# Fitting a minibinder to tetratricopeptide repeat protein 33

The surface this binder covers on tetratricopeptide repeat protein 33, from flowering plants (Mesangiospermae), is made of helices and loops that mix aromatic, aliphatic and charged side chains.

Target sequence: MLLGSGEEQHRDALGAQSEPSDSEEDALKLFNSFQSQGTKLAEDGKYREALGKWESALMLMPKSAVLHEQKAQVLIEIGDAWNAIKAATRATELEPSWAEAWVTLGRAQLNFGEPDSAVQSFDKALAIKPDSEEARSDRHTAMNLVKRRKQLHSSGLSPTRNRYAVGDGT

The binder has 84 residues and four helices.

Starting sequence: NAVFTEEELEEFMDELFEIIEDEDLTPDERKAALMRIIRRLYGNPDPDRQQSIEEILGSMTPEELASKVFDIINGNDAHVYRRR

The two are predicted to dock like this:
Amino acid sequence: MLLGSGEEQHRDALGAQSEPSDSEEDALKLFNSFQSQGTKLAEDGKYREALGKWESALMLMPKSAVLHEQKAQVLIEIGDAWNAIKAATRATELEPSWAEAWVTLGRAQLNFGEPDSAVQSFDKALAIKPDSEEARSDRHTAMNLVKRRKQLHSSGLSPTRNRYAVGDGT
Amino acid sequence: NAVFTEEELEEFMDELFEIIEDEDLTPDERKAALMRIIRRLYGNPDPDRQQSIEEILGSMTPEELASKVFDIINGNDAHVYRRR
Repeated sequence: MLLGSGEEQHRDALGAQSEPSDSEEDALKLFNSFQSQGTKLAEDGKYREALGKWESALMLMPKSAVLHEQKAQVLIEIGDAWNAIKAATRATELEPSWAEAWVTLGRAQLNFGEPDSAVQSFDKALAIKPDSEEARSDRHTAMNLVKRRKQLHSSGLSPTRNRYAVGDGT
Repeated sequence: NAVFTEEELEEFMDELFEIIEDEDLTPDERKAALMRIIRRLYGNPDPDRQQSIEEILGSMTPEELASKVFDIINGNDAHVYRRR
């Protein structure tokens, strides 16, 4: 009822009462509300507002691997690869057996320009879910970037020729 | 949505190779030019994160920075953005 407004004086709720179920249910409802609001904002392309709502949700439940991974995806979309790596890393720490979180980390690492690290992240995803076409395809992309970088170094960073001849070696 | 269009990424690649091919740049000038490209590719991180990124990049040689620019451009060109 009144506690549904949530922003007021959060009861420090938990420590003094042996059964804080109602308070925990109110926090869960508010968390779900913020999560849903963020999702709608992201669907509308309002990415920074979506991140704000998800930050509010994470203040209530900071160990939500799902929310950290959703943040990472949006951070990738807006080009903030540094913070995307941080958020995806947190998701993998919270849920190390979640293959898709490792894929998101690998994608953030690709956008940050760390394809070697991305291969390692995609390998983690494949160790968890060997049938993941998503992880296999992304690993292939990351490995190709590593190969192209090595080729660039071998040619003395002579870009014009390499830019158009890239497919000949494989 | 991708952050950069294919045309924008190609323009970044042209800038990279102009810097690489310019024999008149000192290593410090080449490094500074490459770091300017990286800042544009990373967008607008907050100041604390920008400082951490700058410290990492500042320890790199011009060749390592050129490889980083190459890796960022091609990492952004991949369809990984569209995982949704």

All structures and binding effects described here are computed, not measured. Each design changes the binder and is compared with the working design, the best so far.

## 1. F17W and R83Y

Problem: Is the effect of F17W with R83Y on affinity enhancing, neutral or detrimental?

Solution: Neutral, as predicted, so the start remains the working design. In helix 1, the larger ring at 17 trades target P159 for L152, and binder E21 also leaves P159. Binder position 83, previously without a steady partner, only brushes target Q73. Gains and losses seem to cancel.

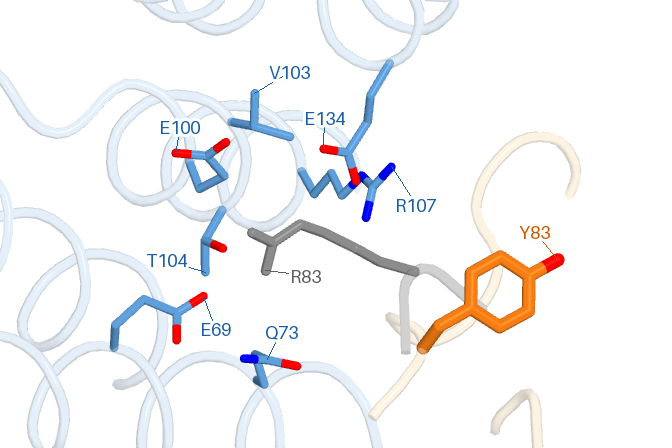
R83Y is shown with target Q73 and R107, the old side chain in gray, the new in orange and target residues in blue. In every panel, a dashed line is a polar contact in that particular model; only those that persist from model to model count as bonds in the text.

## 2. K68W and R84K

Problem: Is the K68W, R84K variant going to bind the target worse?

Solution: Yes, far worse in prediction, and it is dropped. Binder K68, in helix 4, hydrogen-bonds to the target's G113 backbone and forms a salt bridge with E114, while binder R84 hardly engages. The variant cannot be placed reliably, so blaming the lost charge at 68 is an inference.

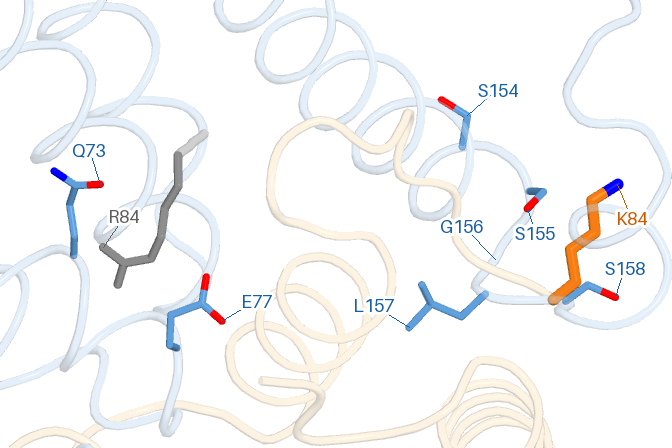
R84K is overlaid on the earlier pose, with target Q73 and E77.

## 3. E63G and I72M

Problem: Would the E63G, I72M variant outcompete the working design for the target?

Solution: No, it is expected to lose. In the working design, helix 4 residue E63 grazes target H153, and binder I72 rests on target G113. The variant's position is uncertain. Glycine may loosen the helix, or methionine may fit poorly against the target loop.

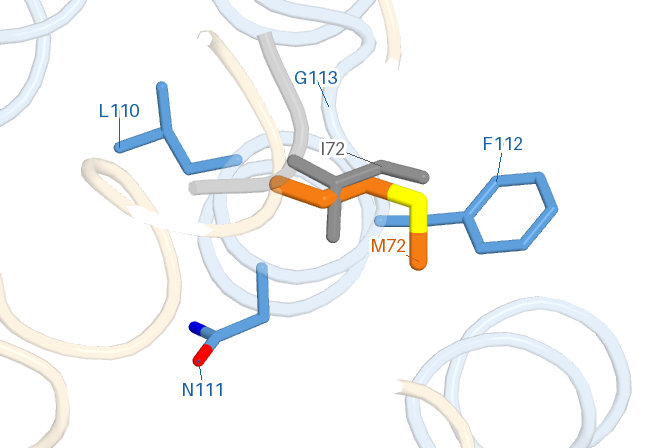
I72M appears with target residues L110 through G113.

## 4. R49Q and N76Q

Problem: Do R49Q and N76Q together count as enhancing, neutral or detrimental?

Solution: Enhancing, by a large predicted margin, and both join the working design. In helix 3, R49 sits near the positive target K86. Glutamine removes that likely repulsion while still touching target W82 and hydrogen-bonding to N83. In helix 4, the longer Q76 turns a glancing contact with target N111 into packing and a backbone hydrogen bond. Either change could supply the gain.

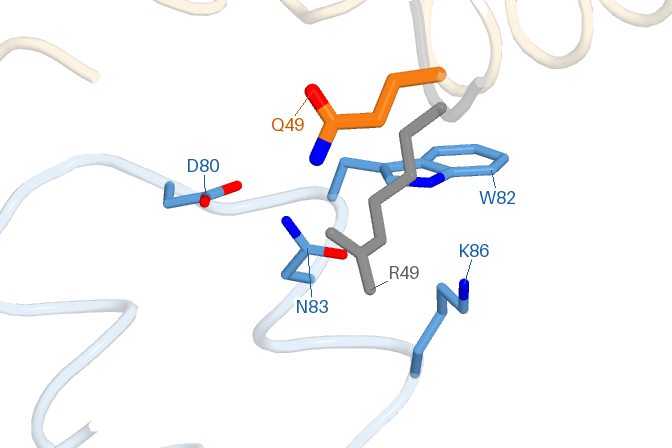
R49Q appears with target W82, N83 and K86.

## 5. A2L and F17Q

Problem: Will the variant with A2L and F17Q bind worse?

Solution: Yes, modelled binding is worse, and neither change is kept. The backbone hydrogen bond between binder A2 and target I78 disappears. Binder F17 lies against target L152 and N162, whereas glutamine merely skims target Y164, and the binder shifts. Both losses may matter.

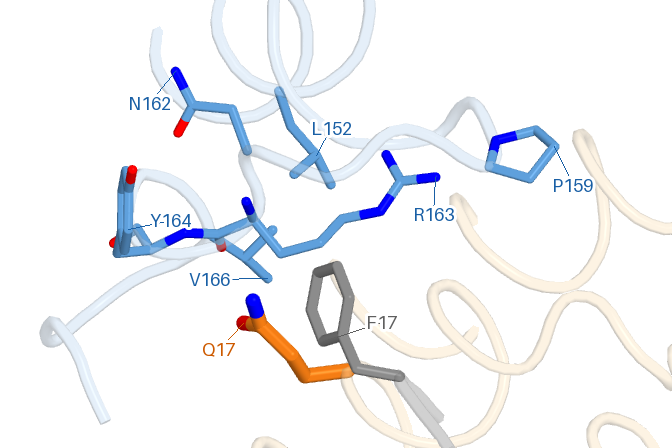
F17Q appears with target L152, N162 and Y164.

## 6. A2L and S67Y

Problem: Would a binder carrying A2L and S67Y outcompete the working design?

Solution: No, it is predicted to lose heavily. In helix 4, tyrosine replaces serine's hydrogen bond to target H153 with backbone bonds and broad packing around target L152 and H153. However, binder position 2 again loses its backbone bond, and binder R84 nears the like-charged target R107. Added contacts need not help, though these do not fully explain so large a drop.

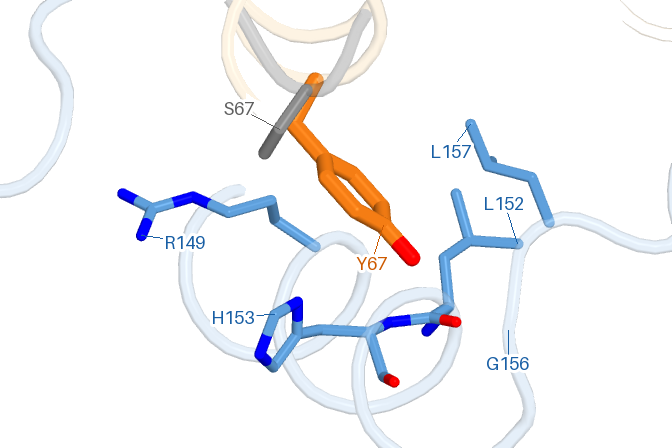
S67Y appears with target R149, L152, H153 and L157.

## 7. A2V and F70L

Problem: How would you classify A2V with F70L: enhancing, neutral or detrimental?

Solution: Detrimental to computed affinity, so the working design stands. Valine at 2, like leucine, lacks the backbone bond to target I78. In helix 4, F70 spans target R148, R149 and L152, while the smaller leucine misses R148. The ring may cover those long side chains better.

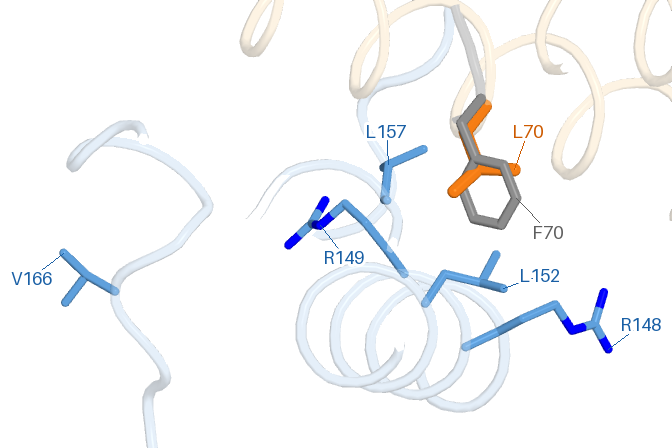
F70L appears with target R148, R149 and L152.

## 8. N1M and F70L

Problem: Is the N1M, F70L variant going to bind worse?

Solution: Yes, much worse by prediction, and it is set aside. Binder N1 hydrogen-bonds to target R48 and touches D80, but methionine finds no lasting partner. Binder L70 now holds only target L152. Both designs containing F70L fall behind, which implicates it without isolating it.

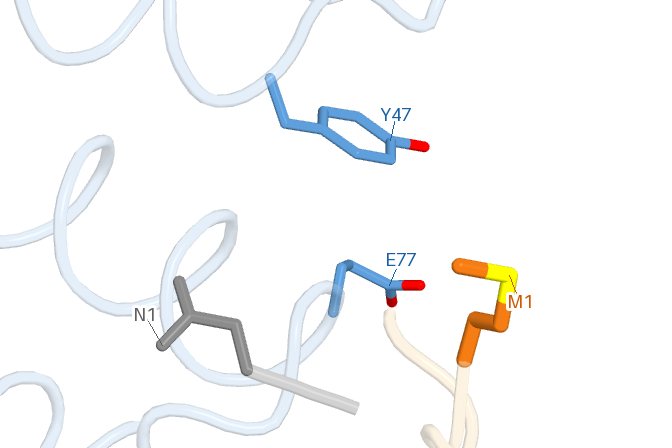
N1M appears with target Y47 and E77, the old binder overlaid on the new pose.

## 9. K68R and I72W

Problem: Would the K68R, I72W variant beat the working design to the target?

Solution: No, it is expected to lose by a wide margin. Binder K68 bonds to the target backbone at F112 and G113 and pairs with E114, with binder I72 alongside. No dependable arrangement emerges for the variant. Since arginine preserves the charge, extra bulk at either position is a plausible cause.

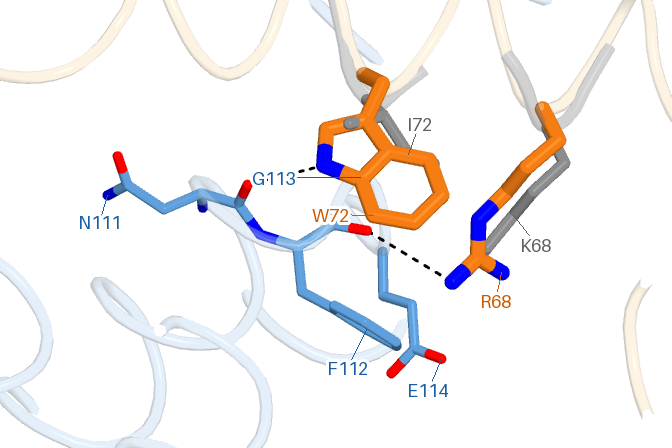
K68R and I72W appear with target F112, G113 and E114.

## 10. S52Y and E63D

Problem: Are S52Y and E63D jointly enhancing, neutral or detrimental?

Solution: Strongly enhancing in prediction, and both are carried forward. In helix 3, S52 touches only target W82, while tyrosine reaches F112 too. Binder D46 and D48 gain hydrogen bonds to target N83 and W82, respectively, although binder Q49 loses its hydrogen bond and I53 its packing. The shorter D63 largely withdraws from target L157. Bridging two aromatic residues looks the likelier benefit, but it is not tested alone.

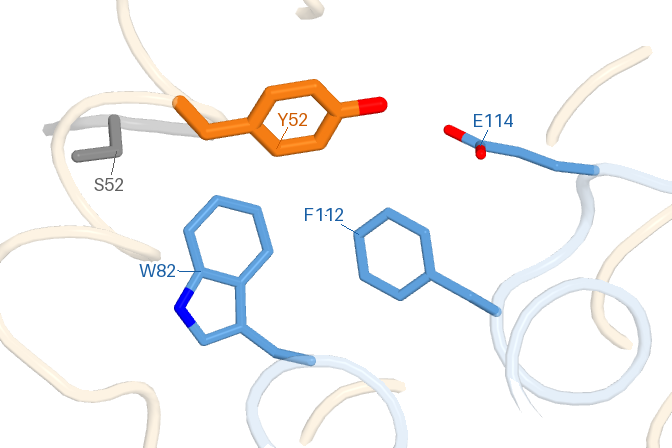
S52Y appears with target W82 and F112, the old binder overlaid on the new pose.

## 11. Q49F and T61Q

Problem: Will Q49F with T61Q make binding worse?

Solution: Yes, predicted binding weakens, and the pair is dropped. Phenylalanine adds target F112 to the existing W82 contact, but binder D46 and D48 lose their hydrogen bonds. Binder loop position 61 has no steady target contact either way. Another ring here may disturb its polar neighbors.

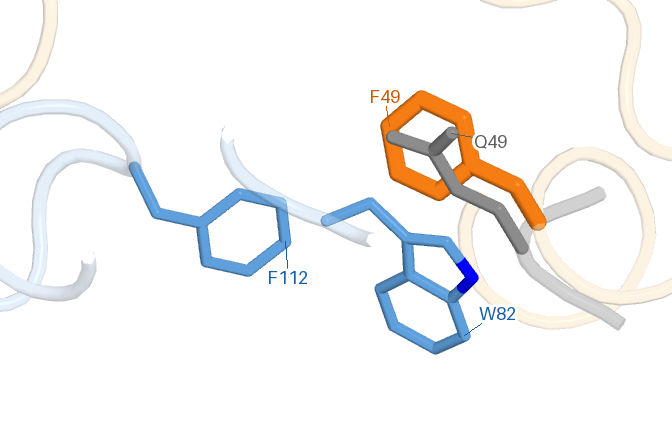
Q49F appears with target W82 and F112.

## 12. Y42I and D48N

Problem: Would the Y42I, D48N variant outcompete the working design?

Solution: No, the computation suggests it would lose. In helix 2, Y42 lies against target F112 and hydrogen-bonds to its backbone, and isoleucine does neither. In helix 3, asparagine gives up D48's salt bridge to target K86 and hydrogen bond to W82. Either loss could account for the result.

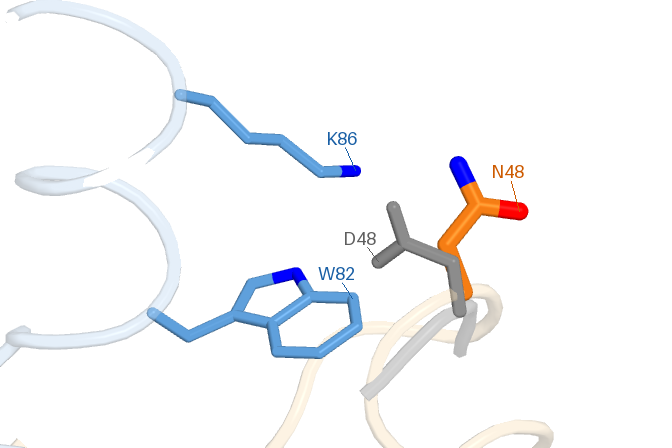
D48N appears with target W82 and K86.

## 13. N1E and Q76L

Problem: Is N1E with Q76L enhancing, neutral or detrimental?

Solution: Detrimental to modelled affinity, so neither stays. Binder position 1 leaves target D80 and only brushes E77 and I78, perhaps because glutamate suits these acidic surroundings poorly. Binder position 76 touches target N111 before and after, so its contacts explain little.

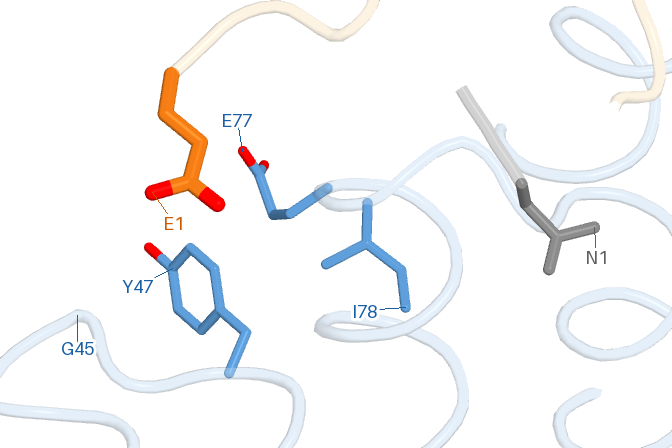
N1E appears with target E77 and I78, the old binder overlaid on the new pose.

## 14. D46S and D71E

Problem: Is the D46S, D71E variant going to bind worse?

Solution: Yes, far worse as computed, leaving the working design unchanged. Serine at binder loop position 46 loses the hydrogen bond to target N83. In helix 4, E71 keeps aspartate's contacts, including the salt bridge to target R149. Yet the binder shifts, its K68 losing the bond to target F112 and its Q76 leaving target N111. The longer acid, the lost loop bond or both may cause that movement.

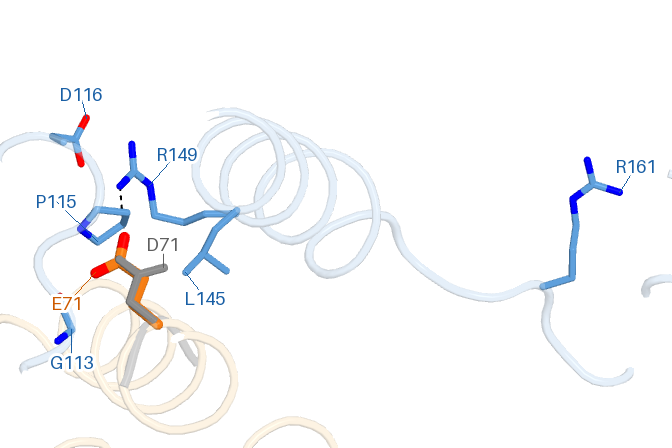
D71E appears with target G113, P115, D116 and R149.

## 15. S67E and D77I

Problem: Would the S67E, D77I variant outcompete the working design?

Solution: Yes, it is predicted to, and it becomes the working design. In helix 4, E67 lies against target R149 and H153 without serine's hydrogen bond. Binder I77 meets target Y164, where aspartate has no steady contact. The binder shifts, bringing its F17 onto target P159 and its I20 onto target L152. New hydrophobic packing and an acid near arginine may both help.

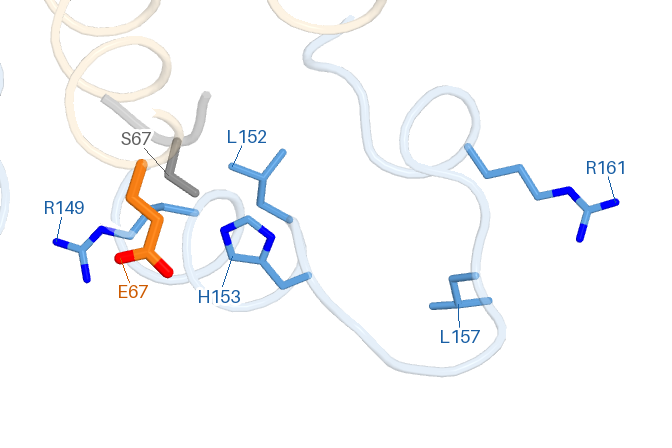
S67E appears with target R149 and H153.

## What this target wants

Design 15 is the best overall, with far better predicted binding than the start. It carries R49Q, S52Y, E63D, S67E, N76Q and D77I.

Final sequence: NAVFTEEELEEFMDELFEIIEDEDLTPDERKAALMRIIRRLYGNPDPDQQQYIEEILGSMTPDELAEKVFDIINGQIAHVYRRR

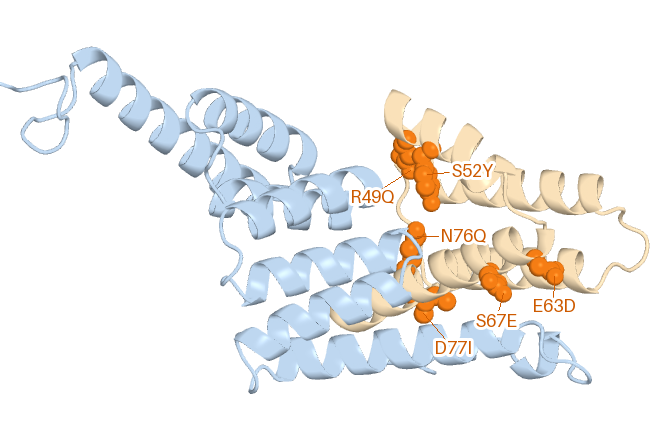
The final complex shows the target in pale blue, the binder in pale orange and side chains that differ from the start as orange spheres.

Because changes come in pairs, preferences at single positions are inferences. Around target W82, N83, K86 and F112, the predictions favor binder tyrosines at 42 and 52, aspartates at 46 and 48, and a neutral, polar glutamine at 49. Against the target loop at G113 and E114 and the neighboring R149, they favor keeping binder K68, I72 and the short acid D71. Along the target's stretch from R148 to Y164, they favor aromatic binder residues at 17 and 70, with glutamate at 67 and hydrophobic isoleucine at 77.

The predictions disfavor extra bulk at binder positions 68 and 72, tyrosine at 67, arginine or phenylalanine at 49, and the tested replacements of N1 and A2. They tend to reward new packing that leaves the central salt bridges and backbone hydrogen bonds in place.